# Reading a minibinder interface on CheW

The target was the regulator protein CheW from Thauera, or possibly one domain of it, and the binder was an 82-residue minibinder. All complexes here were modeled, so structures and binding outcomes are predictions rather than measurements.

Target: MNTATLEQVLALRGSVAAQIVEVDEPMAKLVVFELGGDRFALRGECVREILAGMPVFFVPGCPAQIEGVINLRGSVESVLRIDDALGFAPEKGEGARAMLLVEAAGIRSAIRVERVVDVRDVLESAIEPPPGALAEALQGVVCGIVGAADGPALLLDPALLFARHGGSAER

Starting binder: GLEERLRFVSNLSKDELIEAFREYAEWLYSRGLIDDDFFDFQMDYAEDTENGEQSPEMLRRFFRLLVRLTFEYFEEFMRERQ

Folding the sequences together gives this model.
Amino acid sequence: MNTATLEQVLALRGSVAAQIVEVDEPMAKLVVFELGGDRFALRGECVREILAGMPVFFVPGCPAQIEGVINLRGSVESVLRIDDALGFAPEKGEGARAMLLVEAAGIRSAIRVERVVDVRDVLESAIEPPPGALAEALQGVVCGIVGAADGPALLLDPALLFARHGGSAER
Amino acid sequence: GLEERLRFVSNLSKDELIEAFREYAEWLYSRGLIDDDFFDFQMDYAEDTENGEQSPEMLRRFFRLLVRLTFEYFEEFMRERQ
């Protein structure tokens, strides 16, 4: 239907070239990362920055989902315990090697990840509905799954993640 | 409530903001609620704001975040300031 159909229309172009309109398929930019031995993705427009790991300051009385705060070149940001939010055991990942500064629905927070795998473009149509047999913690925040040569990744909705598990909004 | 406290921080002048932020950091530290590293970070941040190396807007955002994350302690702090 897609490329083959378009190619068929283009093959006829010699006689009706001015009338042929190419169909652009929507693309999504994804930041793919690893946590708890699994792969996850976030839409690139929600990732403000990809960071090396940095010291996290403990903040007393924080909700359990908040690890603490970081100083990002003078911008102090909260750090969400993404492993806890997704139902993984704490400290199962080796010490965090990267962070993602994520913003969605007016909420901004950093998340600690084990490794950023790739930033890649995929077709929107390549993002499939979430698997039906997800753990409860994942069901509330996973909005899709995408396949790749290097293995599938679960697409997270950061607005749902923040709504369910917190994150600090500041304008 | 939280909104009232966030509004308090939002309405402080530069000098008031720096002073209130230092007071809260000292209050937290004196009660053993924050460690030496975080206390030093807060005091350095306040000093940098006073010296013009950090913007007052960024300090206000940090303070509002801190109020949000530590609300129950900030409520206690504010009552004791009375």

The starting binder sat mainly on its helices 3 and 4. Its F38, F41 and L69 covered a largely nonpolar target surface including F57, V59, C62, I66 and V69. Binder L33, I34, T70 and Y73 gathered around target P60, while Y45, F62 and L65 met target V76. Each trial was compared with the template, meaning the best design so far.

## Trial 1: D40N

Binder D40, in helix 3, had no lasting contact with the target. Swapping it for asparagine left computed binding essentially unchanged, and the template stayed. N40 also made no lasting contact, so this charge probably mattered little.

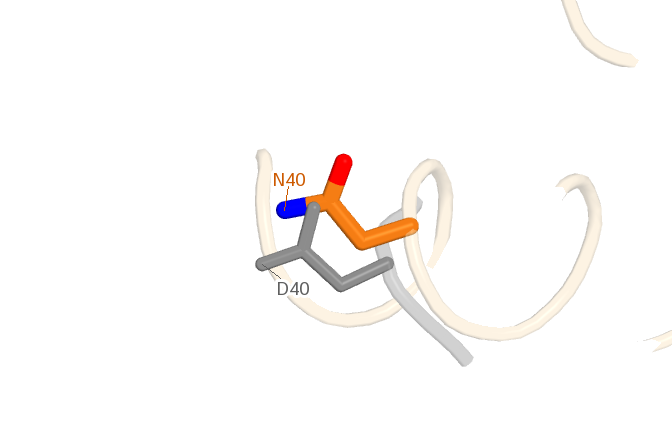
D40N, with no target residue near enough to draw; close-ups show old side chains in gray, new ones in orange and target residues in blue. The close-ups each come from a single predicted structure, whose polar contacts are dashed; the text goes by what most predictions agree on, which may be fewer bonds.

## Trial 2: F41P

Binder F41, in helix 3, lay against target F57, N71 and V76. Proline brought a large predicted loss, and the complex could not be modeled reliably. The swap removed a broad ring and probably also disturbed the helix, since proline lacks a backbone NH.

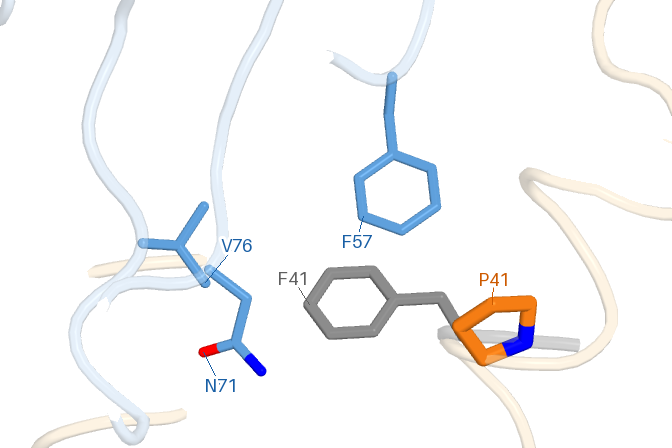
F41P laid onto the template's pose, with target F57, N71 and V76.

## Trial 3: L33Q/L69Q

Binder L33, in a loop, touched target P60, and L69, in helix 4, touched target V59, C62 and I66. Making both glutamine was predicted to impair binding. The binder's placement became uncertain. Polar amides likely suited these nonpolar surfaces poorly, though neither swap could be blamed individually.

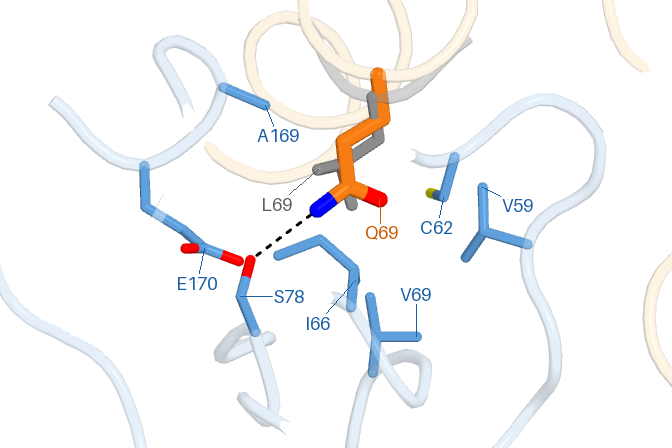
L69Q with target V59, C62, I66, V69, S78, A169 and E170.

## Trial 4: F38W

Binder F38, in helix 3, rested on target F57, V59 and V69. With tryptophan, computed binding went down. W38 kept the same partners, and binder L65 gained target S78, but binder F41 lost target F57 and binder T70 lost target P60. The larger ring may have pushed the rest of the interface out of register.

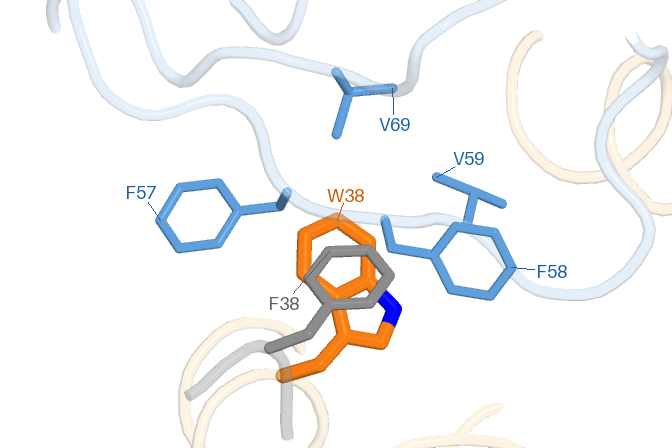
F38W with target F57, F58, V59 and V69.

## Trial 5: F62L

Binder F62, in helix 4, leaned on target V76. Leucine was expected to hurt greatly, and no dependable binding arrangement emerged. Leucine is also hydrophobic, so the ring's size or flat shape probably mattered.

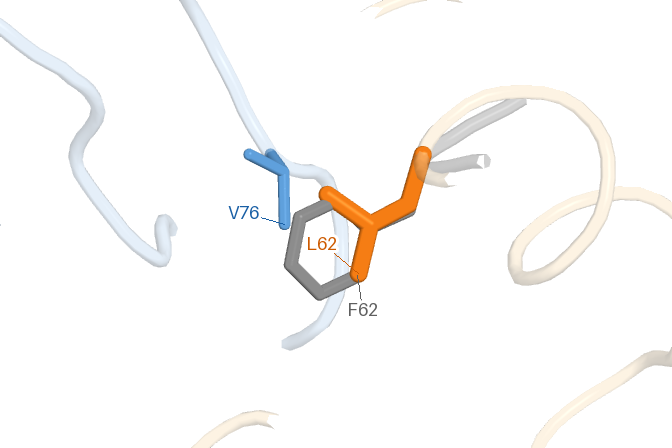
F62L with target V76.

## Trial 6: L33A

Binder L33, the loop residue against target P60, was shortened to alanine. The result was a predicted loss. A33 only grazed P60, binder T70 and Y73 lost it too, and binder L69 lost target V59. The leucine seemed to hold together a nonpolar cluster around the proline.

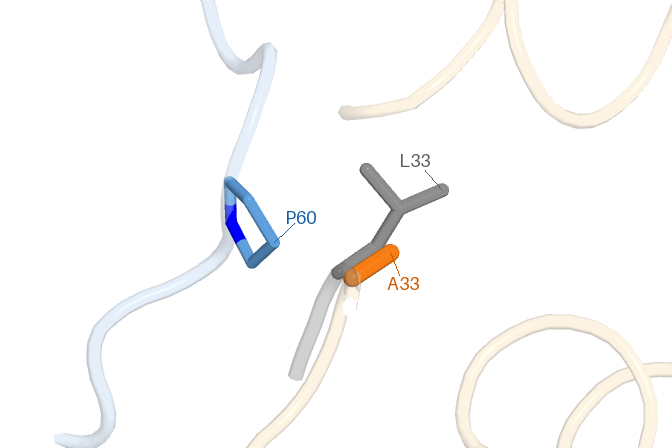
L33A with target P60.

## Trial 7: F62Q

Binder F62, beside target V76, next became glutamine. Computed binding fell sharply, and the model gave no trustworthy placement. With both a polar and an aliphatic replacement faring badly, the position appeared to need its ring.

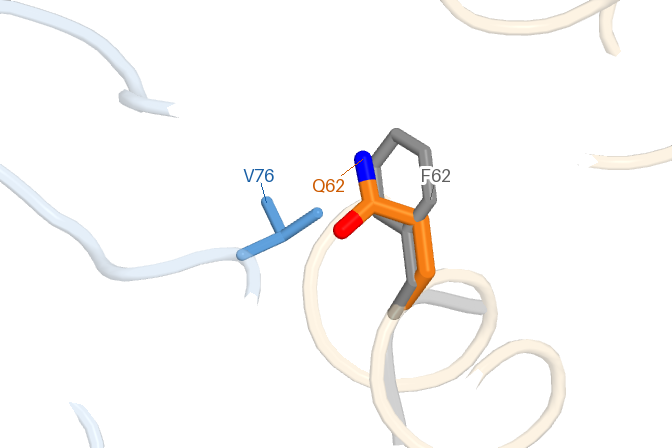
F62Q laid onto the template's pose, with target V76.

## Trial 8: Y45F

Binder Y45, in helix 3, hydrogen-bonded to the backbone of target G74 and lay against G74 and V76. Phenylalanine was predicted to impair binding, leaving the pose in doubt. The swap removed only the hydroxyl, which suggests that this hydrogen bond helped position the binder.

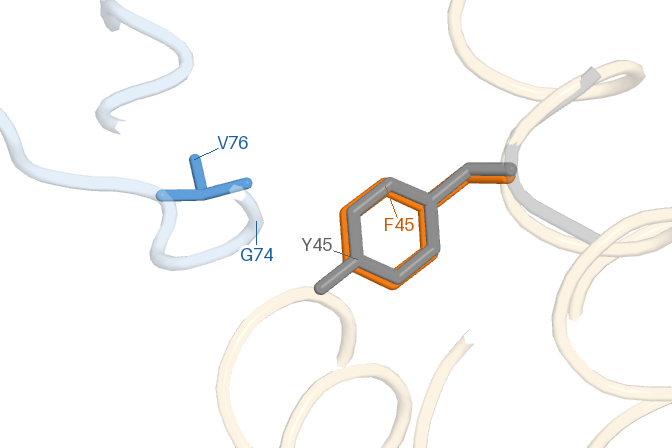
Y45F with target G74 and V76.

## Trial 9: E57A

Binder E57, in helix 4, made no persistent target contact. Alanine gave a predicted gain, and this design became the template. A57 made no persistent contact either, so direct interactions did not explain the result. Alanine's preference for helices may have contributed.

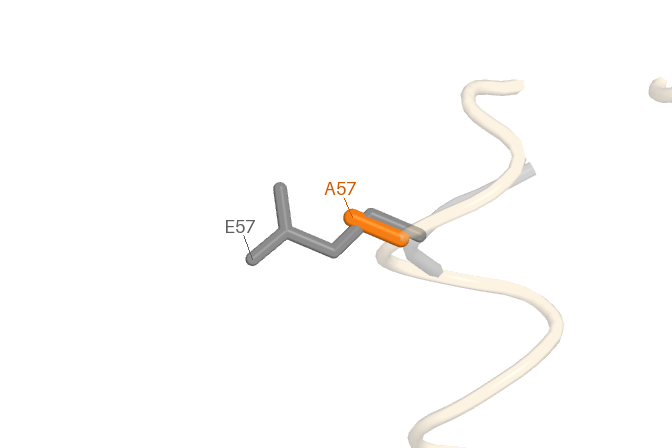
E57A, with no target residue near enough to draw.

## Trial 10: F38A

Binder F38, which covered target F57, V59 and V69, was cut back to alanine. A large predicted loss followed. A38 merely brushed target F57 and F58, binder F41 and L65 both lost target V76, and L65 also lost target E77. Taken with the tryptophan result, this suggested a site sized for phenylalanine.

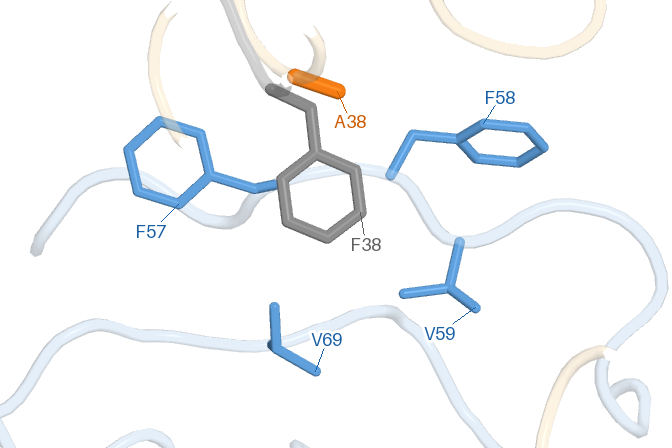
F38A with target F57, F58, V59 and V69.

## Trial 11: R61S

In the current template, binder R61 of helix 4 hydrogen-bonded to the backbones of target V76 and R171 and lay along R171. It also formed a salt bridge with target E77, close to the like charge of target R108. Serine made no real difference to predicted binding and was not adopted. S61 kept only a light touch on R171. Repulsion and the cost of ordering a long side chain may have offset the arginine's bonds.

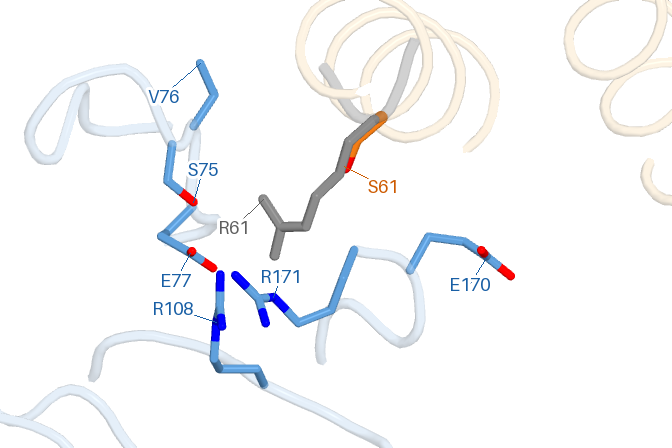
R61S with target S75, V76, E77, R108, E170 and R171.

## Trial 12: F38K

Binder F38, over target F57, V59 and V69, was replaced by lysine. This was expected to hurt severely, and no reliable complex was found. Burying a charge against these nonpolar residues would be costly, and a flexible chain probably could not fill the ring's space.

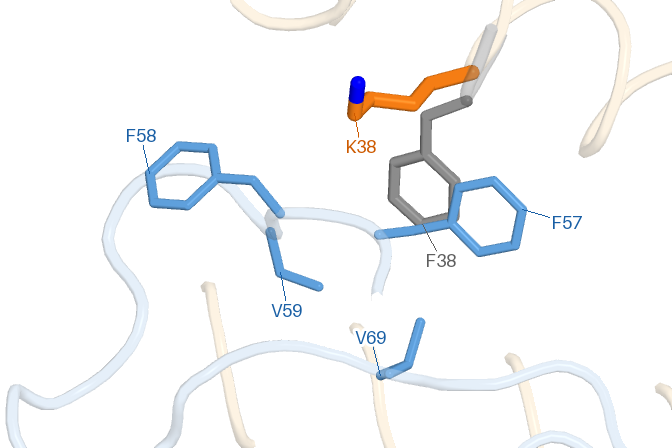
F38K with target F57, F58, V59 and V69.

## Trial 13: F41L/R61Y

Binder F41 touched target F57, N71 and V76, while binder R61 reached target V76, E77 and R171. Swapping them to leucine and tyrosine sent computed binding far down. The binder had no well-defined placement. Position 61 had tolerated serine, making the loss of F41 a plausible cause, but a bulky tyrosine could also have interfered.

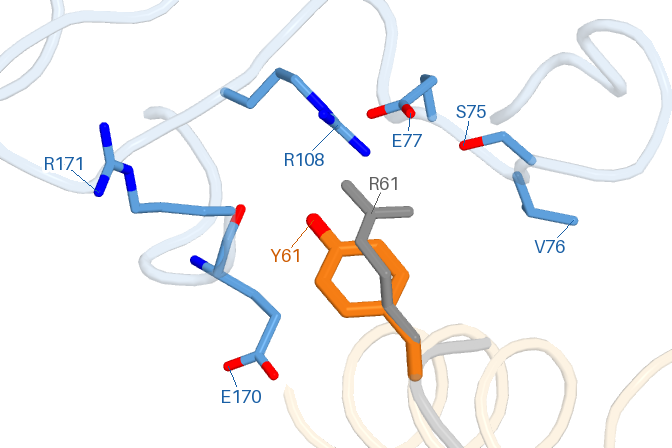
R61Y laid onto the template's pose, with target S75, V76, E77, R108, E170 and R171.

## Trial 14: D37I/F62I

Binder D37, in helix 3, only skimmed target F57, and binder F62 met target V76. Isoleucine at both was predicted to impair binding greatly, and the pose was unresolved. This agreed with the earlier swaps at position 62, although the effect of D37I could not be separated out.

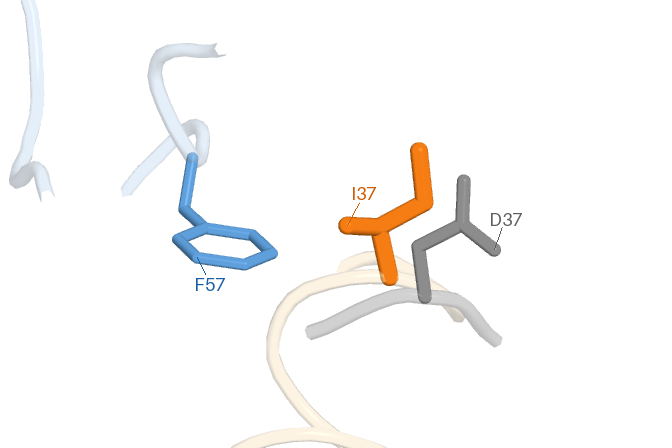
D37I laid onto the template's pose, with target F57.

## Trial 15: E23D

Binder E23, in helix 2, had no stable contact with the target. With aspartate, computed binding went up, and the swap joined E57A in the template. D23 kept the charge on a shorter side chain and still had no stable target partner, so the contacts offered no explanation.

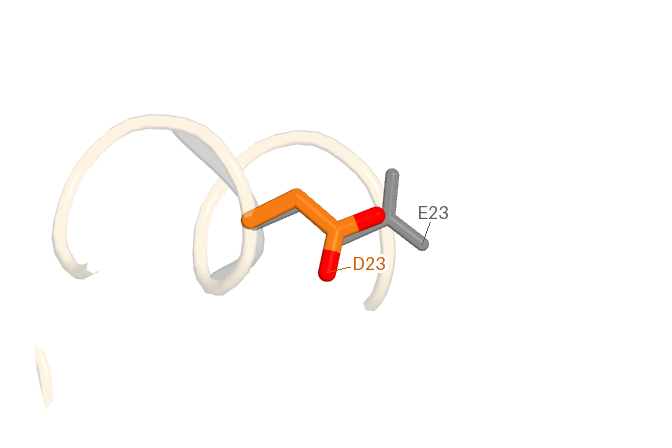
E23D, with no target residue near enough to draw.

## Trial 16: Y45T

Binder Y45 still hydrogen-bonded to the backbone of target G74. Threonine produced a large predicted loss, with no credible docked arrangement. It has a hydroxyl but is probably too short to reach G74. Alongside Y45F, this suggested that both the hydroxyl and the ring carrying it mattered.

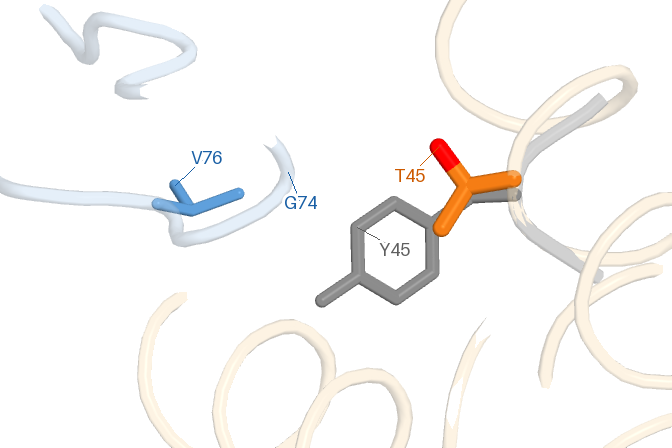
Y45T with target G74 and V76.

## Trial 17: M58K/R68S

In helix 4, binder M58 touched target S75, while binder R68 touched target S168 and formed a salt bridge with E170. Lysine and serine together were expected to help, and both entered the template. K58 lightly met target R73, G74 and S75, and S68 had no lasting partner. The salt bridge thus appeared dispensable, but the contacts did not explain the gain, and neither swap could be credited alone.

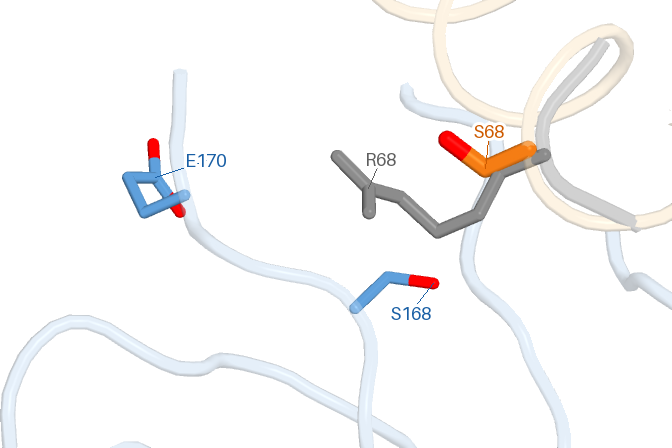
R68S with target S168 and E170.

## Trial 18: L69N

Binder L69 sat against target V59, C62 and I66. Computed binding dropped steeply with asparagine, so the template stayed. N69 kept C62 and I66 but lost V59, and binder L33, I34 and T70 all lost target P60. New contacts did not compensate: binder Q54 hydrogen-bonded to the target G74 backbone, binder R61 met target E170, and binder Y73 met target G61. As with the glutamine in trial 3, an amide probably matched this nonpolar patch poorly.

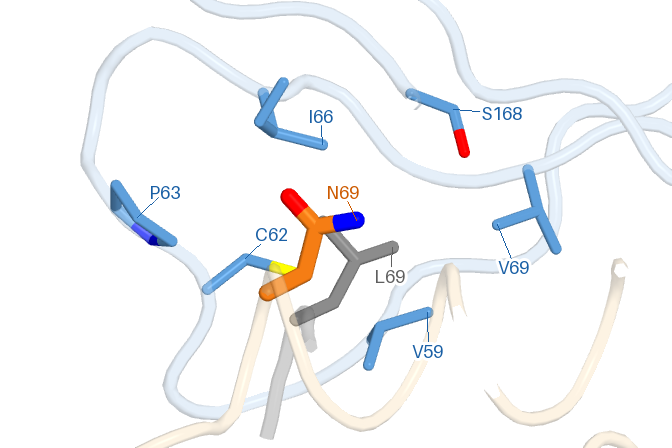
L69N with target V59, C62, P63, I66, V69 and S168.

## The resulting design

The best design came from trial 17 and carried E23D/E57A/M58K/R68S. Its predicted binding was far better than the starting design's, and its interface was modeled with confidence.

Final binder: GLEERLRFVSNLSKDELIEAFRDYAEWLYSRGLIDDDFFDFQMDYAEDTENGEQSPAKLRRFFRLLVSLTFEYFEEFMRERQ

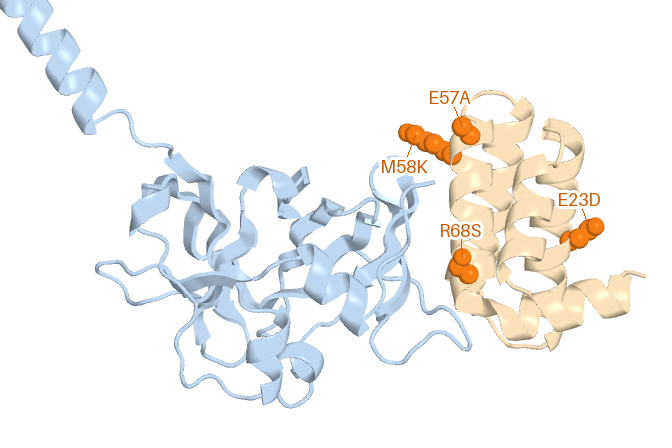
The final complex, with the target in pale blue, the binder in pale orange and side chains that differ from the start as orange spheres.

## What this target wants

The predictions favored a closely fitted nonpolar core: phenylalanine at binder positions 38, 41 and 62, over target F57, V59, V69 and V76, with the evidence least direct at 41. They also favored leucine at binder 33, against target P60, and at binder 69, against target V59, C62 and I66. Binder 45 did best with tyrosine, whose hydroxyl reached the target G74 backbone.

Salt bridges from binder 61 and 68 appeared optional, and the predicted gains came from swaps at or beyond the edge of the interface. The models argued against shrinking the core side chains, enlarging binder F38, putting proline in helix 3, or placing amides or charges against the target's nonpolar patch.